# Antibody Fv designs against the XisI protein

Target, the XisI protein from an unclassified Alkalinema (possibly one domain of it): MERLEQYRDIITALLAEYAGGEVVQADSEIQTIYDRDRDHYQLVSLGWQGNRRFYSVLMNLDIKNGKVWIQRNETDRLTAQALVERGVRKEDIVLGLQPEYARADTGYSIA

Starting Fv: VH: EVQLVESGGGLIQPGGSLRLSCAASGLFLSVYDMHWVRQAPGKGLEWVSVLTRRGKTSYADSVKGRFTISRNNSKNTLYLQMNSLRAEDTAIYYCARSAQGALKSWGQGTLVTVSS VL: DIQMTQSPSSVSASVGDRVTITCRASQGNSSSFAWYQQKPGKAPQLLIYAGNFLPSGVPPRFSGSGSGTDFTLTITSLQPEDFASYYCQQRDLKSRITFGGGTKVEIK

In silico complex, binder last:
């Protein structure tokens, strides 16, 4: 449980750091969305360009069975590397955005 | 669906100026690093410039001082102002969105021809 | 600036062949490495990112490997739709990009 709370703190800090970037638009925002009860963590960009609606999940990280799953990353962050640098063990990282056959030779966990 | 559509290409004489536009839909340009990449006919890819989400710019040596990358957030449009054009600037110009250190989304390109 | 040496410049191969393309960077301070496929008349498409990660939809016959200054793209069983030009790319820590010279893969 101590490691799980550490991973939650690492994930939320990573997302908050990106959300604090230099994005300035009157009709747009970046949201951090944390569900610590079910361990779903998202960074979302949303708003309006004129009369067009924009909604995009920039990053989605989950914790499943004590492991951090990278489910989506549309940012320029190298998220697996950033997690390791912040103290997530490589065996506790899953590249969920990769098909299973592509995970085996990465040095991260398959599942 | 993310789309990047370049425009503003055409025929121009050496020494002339041209402004390329890249209109984006399905995303806000301001949250991404955006690049221009060009390709001369029958040649390889050449990186031209980046505008980072934080507003910093960088240029290839071959275009530095002549080209300016910028964006207009309210129009969700990226620009490349090209001045003092030379024959070697003849190319298809692509705009592209960076993600995870790579150019993940590309436009269709716009042709710039510089000839006398 | 970082120089990228990509080889070979072209290869002629048959369906089912294994094709290997290499890139060497002049310096090992790259933050990221990628491969692109470009079919005639089309924009490039991302094929491999972060050295060995595949985007959704890229078939398993494509793989990336290498580290530091030496990187390899492998196609384990060449298909007719794989005839294209391939480019390697690295990005430095200041978001500057350098491409390799390209490799044209021609199907016999």
């Amino acid at each position: 449980m101590e490691r799980l709370e550490q991973y939650r703190d690492i994930i939320t800090a990573l997302l908050a750091e990106y959300a604090g970037g230099e994005v300035v638009q009157a009709d747009s925002e970046i949201q951090t969305i944390y569900d610590r009860d079910r361990d779903h963590y998202q960074l979302v960009s949303l708003g309006w360009q004129g009369n067009r609606r924009f909604y995009s999940v920039l990053m989605n990280l989950d914790i499943k069975n004590g492991k951090v799953w990278i489910q989506r990353n549309e940012t320029d962050r190298l998220t697996a590397q950033a997690l390791v640098e912040r103290g997530v063990r490589k065996e506790d990282i899953v590249l969920g955005l990769q098909p299973e056959y592509a995970r085996a030779d990465t040095g991260y966990s398959i599942a | 669906e993310v789309q990047l559509v370049e425009s503003g290409g055409g025929l121009i004489q050496p020494g002339g100026s041209l402004r390329l536009s890249c209109a984006a839909s399905g995303l806000f340009l301001s949250v991404y690093d955006m690049h221009w990449v060009r390709q001369a006919p029958g040649k390889g890819l050449e990186w031209v410039s980046v505008l980072t989400r934080r507003g910093k710019t960088s240029y290839a040596d071959s275009v530095k001082g002549r080209f300016t990358i910028s964006r207009n957030n309210s129009k969700n449009t990226l620009y490349l102002q090209m001045n003092s054009l030379r024959a070697e600037d003849t190319a298809i110009y692509y705009c592209a969105r960076s993600a995870q250190g790579a150019l993940k989304s590309w436009g269709q390109g716009t042709l710039v021809t510089v000839s006398s | 600036d970082i120089q990228m040496t990509q080889s070979p410049s072209s290869v002629s191969a048959s369906v089912g062949d294994r094709v290997t393309i290499t890139c060497r960077a002049s310096q090992g301070n790259s933050s990221s490495f990628a491969w692109y496929q470009q079919k005639p008349g089309k924009a490039p498409q991302l094929l491999i990112y972060a050295g060995n990660f595949l985007p959704s939809g890229v078939p398993p016959r494509f793989s990336g490997s290498g580290s530091g200054t030496d990187f390899t793209l492998t196609i384990t069983s060449l298909q007719p739709e794989d005839f294209a030009s391939y480019y390697c790319q690295q990005r430095d820590l200041k978001s500057r990009i350098t491409f390799g010279g390209g490799t044209k893969v021609e199907i016999k």

The starting Fv lay across a mixed polar and hydrophobic site. Heavy-chain CDR-H3 met the target's N73–D76 loop, whose acidic E74 and D76 paired with basic antibody side chains. CDR-H1 covered a patch including target I30, F54 and L58, while light-chain CDR-L2 rested against target L95 and Q98. Residues are numbered sequentially along each chain, not by an antibody scheme.

All structures and binding outcomes here were computed, not measured. Each design was made from, and compared with, the current lead, initially the starting Fv.

## 1. Heavy-chain K104E

With K104E, the Fv was expected to be a weaker binder, and the edit was dropped. The CDR-H3 lysine had lain against target E74 and formed a salt bridge with it. Glutamate put a negative charge beside that carboxylate, probably turning attraction into repulsion.

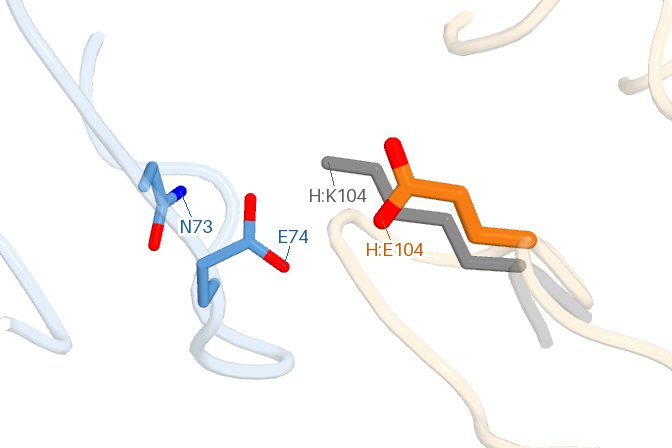
Heavy-chain K104E near target N73 and E74, with the old side chain gray, the new one orange and target residues blue. Here and below, any dashes link polar atoms that lie close in one sampled model; a bond that most other predictions lack is treated as absent in the text.

## 2. Heavy-chain Y32H/A99V

Y32H/A99V was expected to give a stronger binder and became the current lead. In CDR-H1, Y32 had rested on target L58; histidine only grazed L58 and E74, while neighbouring heavy-chain V31 gained contact with L58. In CDR-H3, valine kept alanine's contact with target E74. Its branched side chain may have filled that space better, but neither edit was tested alone.

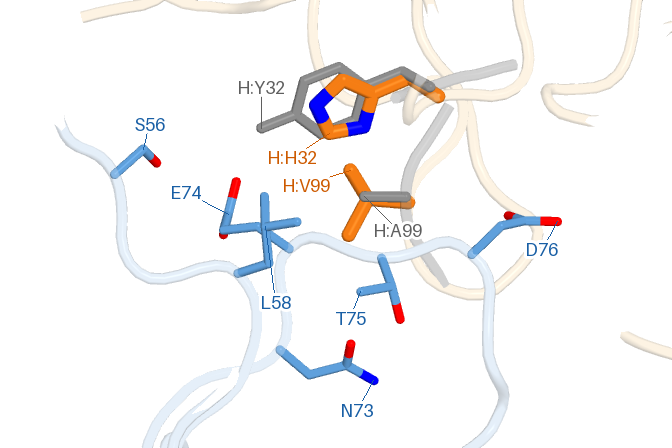
Heavy-chain Y32H/A99V with target L58 and the N73–D76 loop.

## 3. Light-chain S31G

S31G left expected binding about the same and was not kept. This CDR-L1 serine had only brushed target L78 and Q81, and glycine made no lasting contact. Heavy-chain V31 and N76 also lost contacts, with target L58 and Q49 respectively. The serine apparently contributed little.

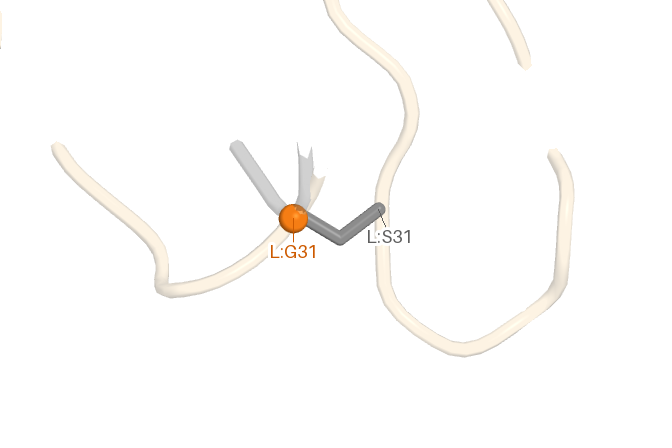
Light-chain S31G, with no target residue near enough to be drawn.

## 4. Heavy-chain R53Y and light-chain L54H

Combining R53Y with L54H produced what was expected to be a weaker binder, so the current lead stood. Heavy-chain R53, in CDR-H2, had lain against target Y18 and hydrogen-bonded to its backbone; tyrosine touched target G21 instead. Light-chain H54 kept the backbone hydrogen bond to target Q98 and reached A102, but light-chain Y49 lost its bond to Q98. Either edit could have caused the decline.

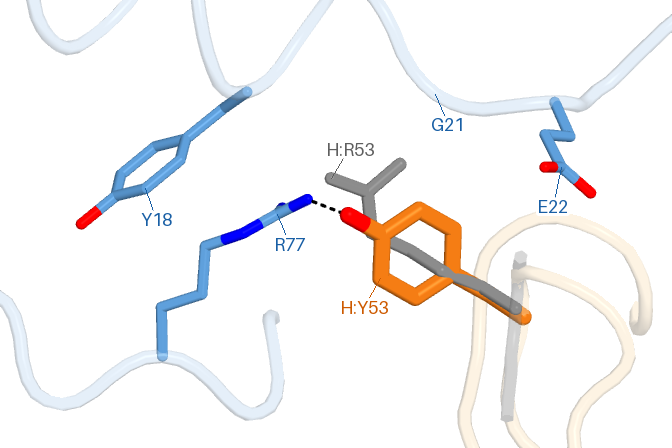
Heavy-chain R53Y among target Y18, G21, E22 and R77.

## 5. Heavy-chain F28L/R54K

F28L/R54K was expected to be a comparable binder and was set aside. In CDR-H1, F28 had spread over target Q25, S28, L46–W48 and F54, whereas the smaller leucine reached V24, S28 and F54. In CDR-H2, lysine lost arginine's hydrogen bond to the target E17 backbone. Target Q49 exchanged heavy-chain N76 for the backbone of heavy-chain G26 and L27, which may have offset the losses.

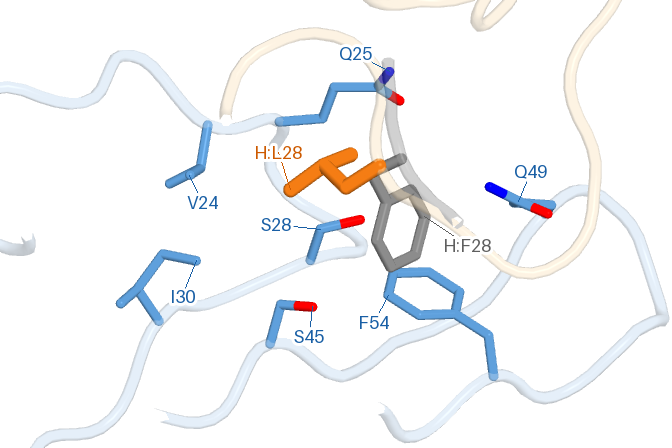
Heavy-chain F28L with target V24, Q25, S28 and F54.

## 6. Heavy-chain F28L

On its own, F28L again made little difference to expected binding and was not adopted. Leucine retained only target S28 and F54 from the ring's broad footprint, and heavy-chain Q100 gained a hydrogen bond to target N73. A smaller hydrophobic side chain seemed sufficient here.

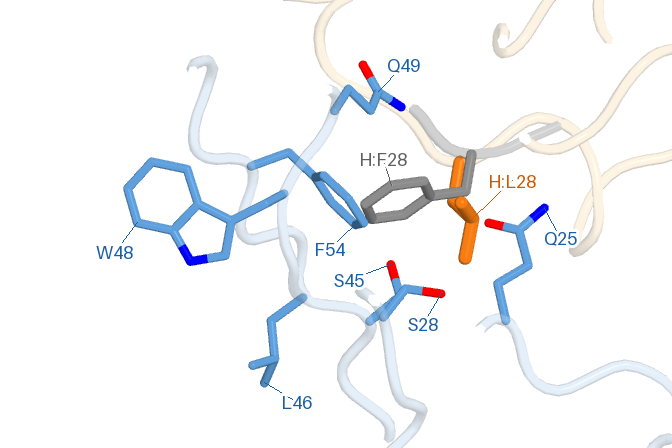
Heavy-chain F28L with target S28, L46, W48 and F54.

## 7. Heavy-chain Q100R and light-chain N52H

The design carrying Q100R and N52H was expected to be a weaker binder and was discarded. In CDR-H3, arginine kept glutamine's contacts with target N73 and T75 and added a salt bridge to E74, but the backbone hydrogen bond to D76 disappeared. Light-chain position 52, in CDR-L2, was marginal before and after, skimming target T106. These contacts did not clearly explain the result, though an extra salt bridge evidently guaranteed nothing.

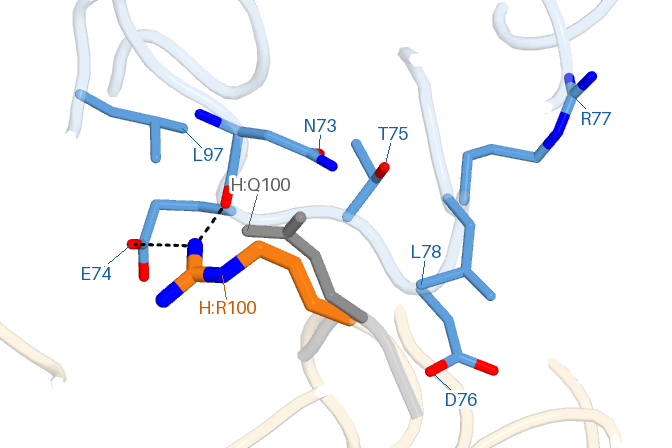
Heavy-chain Q100R beside target N73–L78 and L97.

## 8. Heavy-chain Q100E and light-chain F53L

A stronger binder was expected from Q100E with F53L, and this design became the current lead. Heavy-chain E100 hydrogen-bonded to the side chain of target N73 where glutamine had bonded to its backbone, kept the backbone bonds to T75 and D76, and added contact with L78. An asparagine amide can donate a hydrogen bond to a carboxylate, which may explain how glutamate fitted this acidic loop. In CDR-L2, leucine touched target L95 and Q98 as phenylalanine had. The gain could not be assigned to either edit.

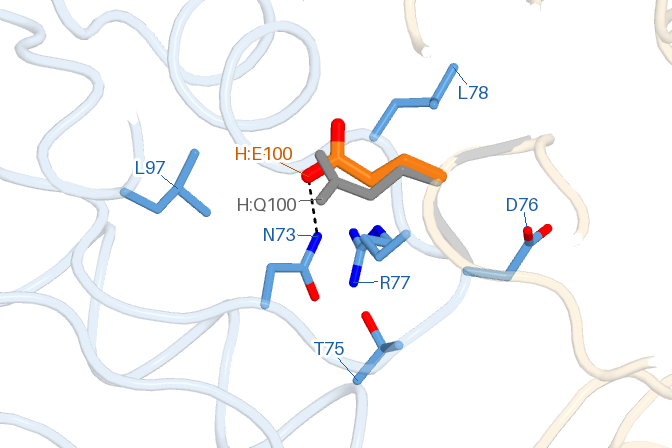
Heavy-chain Q100E with target N73, T75, D76 and L78.

## 9. Heavy-chain V31D/R97N

Expected binding held roughly steady with V31D/R97N, which was not retained. Aspartate preserved valine's backbone hydrogen bond to target Y18 and its contact with L58, trading contact with I30 for a hydrogen bond to S45. In CDR-H3, asparagine gave up arginine's salt bridge and hydrogen bond to target E74. Either that pairing mattered less than it appeared to, or new bonds, including one from heavy-chain R54 to target E17, compensated.

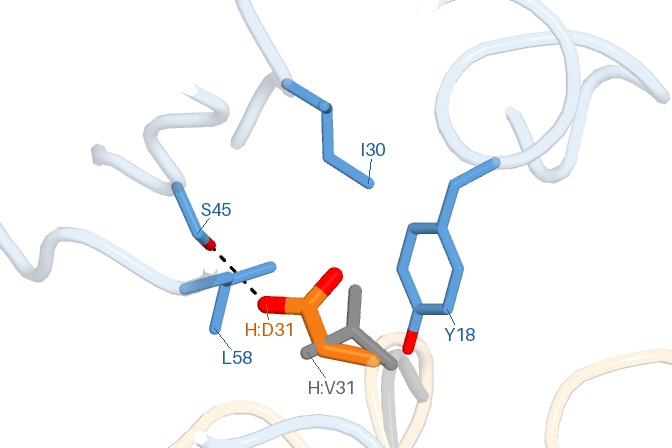
Heavy-chain V31D with target Y18, I30, S45 and L58.

## 10. Light-chain N52K

N52K was expected to be neither a stronger nor a weaker binder, and the current lead stayed. Like asparagine in that lead, lysine hydrogen-bonded to the backbone of target D105, and it also leaned on T106. It formed no salt bridge with D105, so its charge may have gone largely unused.

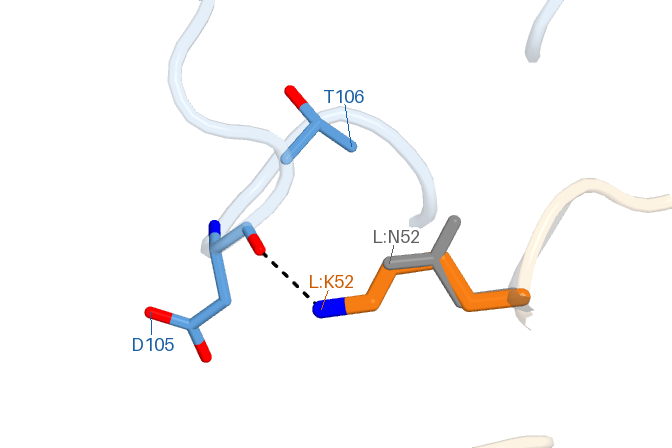
Light-chain N52K next to target D105 and T106.

## 11. Heavy-chain G101H

G101H yielded a design expected to be a stronger binder, which took over as the current lead. The CDR-H3 glycine had offered only a backbone hydrogen bond to target D76. Histidine kept that bond and laid its ring against target L78, while heavy-chain E100 released its own L78 contact and D76 bond. Heavy-chain R53 also gained contact with target E22. Covering the exposed leucine with a ring was a plausible source of the gain.

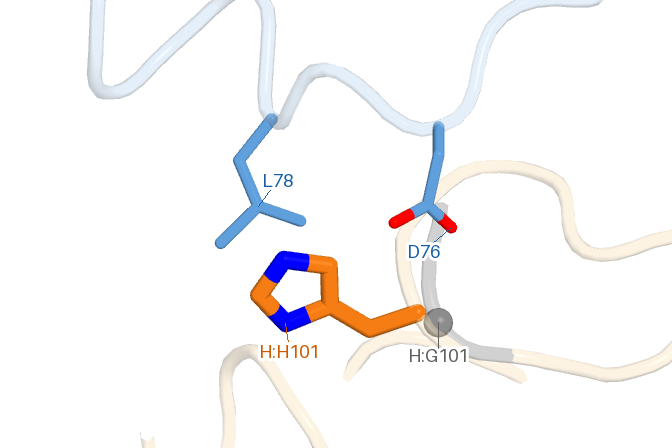
Heavy-chain G101H with target D76 and L78.

## 12. Heavy-chain F28M

With F28M, expected binding was essentially unchanged, and phenylalanine stayed. The flexible methionine kept the contacts with target S28 and F54 and extended to Q25 and I30. As with leucine, the patch seemed to accept a different hydrophobic shape without rewarding it.

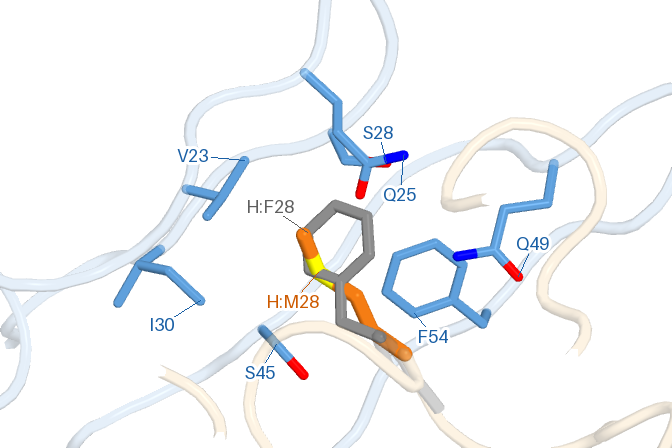
Heavy-chain F28M among target Q25, S28, I30 and F54.

## 13. Heavy-chain E100Q and light-chain L54F

E100Q with L54F was expected to be a similar binder and went no further. Glutamine reproduced glutamate's contacts with target N73 and T75. Light-chain F54 kept its backbone bond to target Q98 and settled against Q98 and A102, but light-chain Y49 and N52 lost their hydrogen bonds to target Q98 and D105. The charge at heavy-chain position 100 looked dispensable, unless the light-chain edit masked a cost.

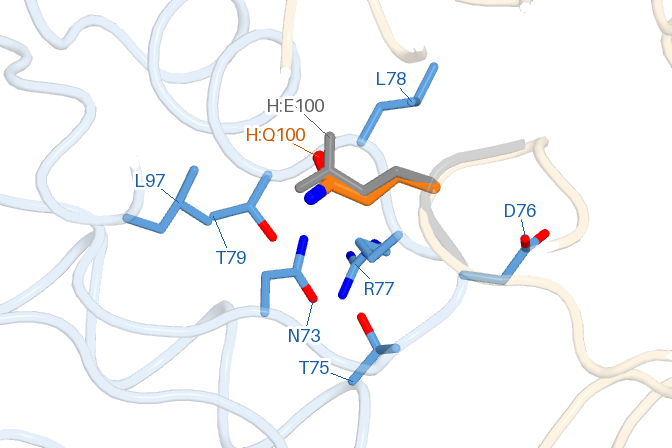
Heavy-chain E100Q with target N73, T75, D76 and L78.

## 14. Heavy-chain R97Y/H101D

R97Y/H101D was expected to be a much weaker binder and was rejected. Tyrosine hydrogen-bonded to target E74 but could not replace arginine's salt bridge. Aspartate kept the backbone bond to target D76, yet lost histidine's contact with L78 and brought a negative charge close to D76. Heavy-chain R53 also lost its salt bridge to target E22. Repulsion and the missing ring were likely contributors, although tyrosine's share remained unknown.

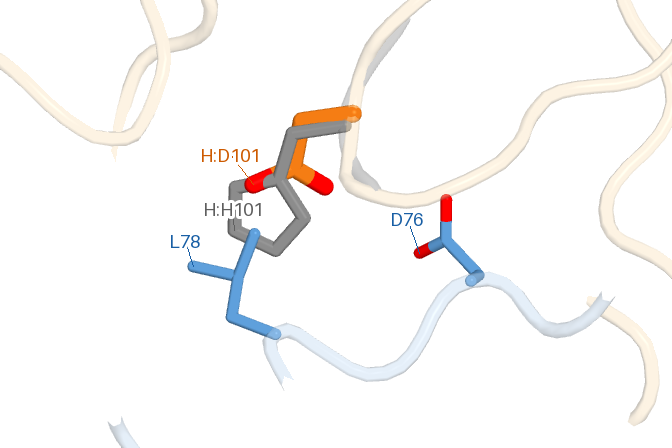
Heavy-chain H101D with target D76 and L78.

## 15. Heavy-chain R54H/R97N

No real change in expected binding followed R54H/R97N, so the current lead remained. Position 54 was peripheral, with arginine just reaching target E17 and E22, and histidine only E22. N97 again let go of target E74, and heavy-chain R53 lost its salt bridge to E22, while the heavy-chain G26 backbone bonded to target Q49. This second result with R97N suggested that the arginine was not essential.

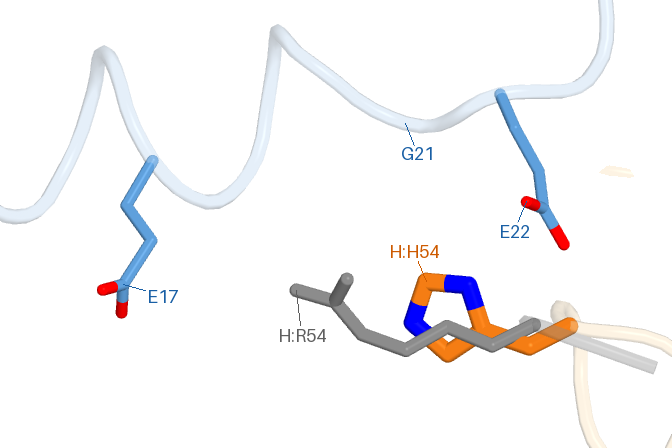
Heavy-chain R54H near target E17, G21 and E22.

## 16. Heavy-chain R53K/H101N

The R53K/H101N design was expected to be a weaker binder, and neither edit was kept. Lysine stayed against target Y18 but, despite its positive charge, lost arginine's contact and salt bridge with E22. Asparagine held the backbone bond to target D76 without reaching L78. Both losses could have contributed.

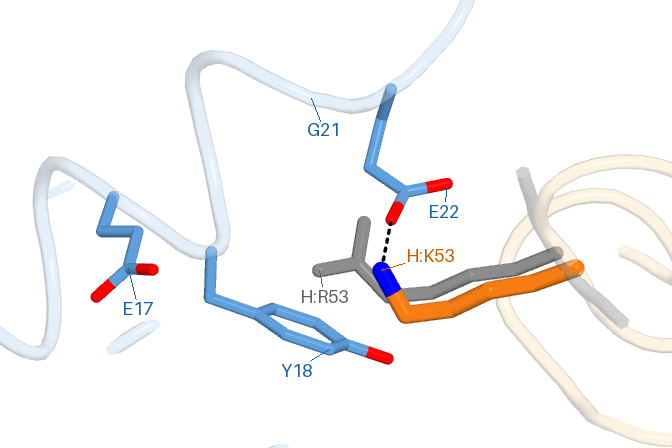
Heavy-chain R53K with target E17, Y18, G21 and E22.

## 17. Heavy-chain E100Q/H101G

Restoring both starting residues with E100Q/H101G gave what was expected to be a weaker binder, and the current lead was retained. Q100 kept the contacts with target N73 and T75 and regained bonds to the N73 backbone and D76. Glycine still bonded to D76 but left L78 uncovered, and heavy-chain R53 lost contact with target E22. Read alongside designs 11 and 13, this pointed to the missing histidine as the likelier cause.

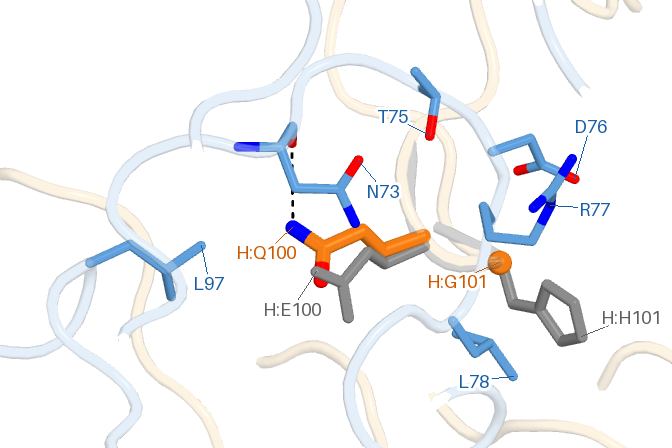
Heavy-chain E100Q/H101G with target N73, T75, D76 and L78.

## The best design and what the target favors

Design 11 was the best overall: VH: EVQLVESGGGLIQPGGSLRLSCAASGLFLSVHDMHWVRQAPGKGLEWVSVLTRRGKTSYADSVKGRFTISRNNSKNTLYLQMNSLRAEDTAIYYCARSVEHALKSWGQGTLVTVSS VL: DIQMTQSPSSVSASVGDRVTITCRASQGNSSSFAWYQQKPGKAPQLLIYAGNLLPSGVPPRFSGSGSGTDFTLTITSLQPEDFASYYCQQRDLKSRITFGGGTKVEIK

It carried heavy-chain Y32H/A99V/Q100E/G101H and light-chain F53L. It was expected to be a much stronger binder than the starting Fv, and its interface was predicted with confidence.

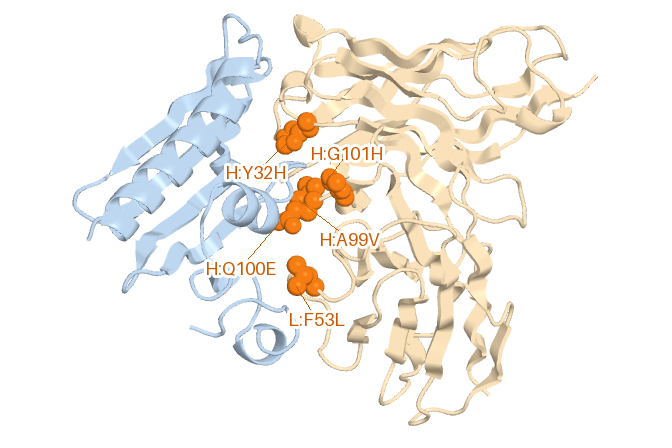
The whole final complex, with the target pale blue, the binder pale orange and side chains that differ from the start as orange spheres.

The predictions favored a CDR-H3 fitted closely to target N73–L78. Histidine at heavy-chain position 101, covering L78, had the clearest support; designs placing glycine, asparagine or aspartate there were all expected to be weaker binders. Heavy-chain position 100 suited glutamate or glutamine bonding to N73, and heavy-chain K104 supplied a positive partner for E74. Heavy-chain H32 and V99 were supported only as a pair.

Around that loop, the predictions favored keeping heavy-chain R53 against target Y18 and E22, although it was never edited alone. Heavy-chain position 28 accepted phenylalanine, leucine or methionine over target F54, and light-chain L53 sufficed against target L95 and Q98. Light-chain positions 31 and 52 and heavy-chain position 54 appeared more forgiving, and heavy-chain position 97 tolerated asparagine.

The predictions argued against acidic side chains facing target E74 or D76 from heavy-chain positions 104 and 101, against leaving target L78 uncovered, and against assuming that any added positive charge would help near this acidic loop.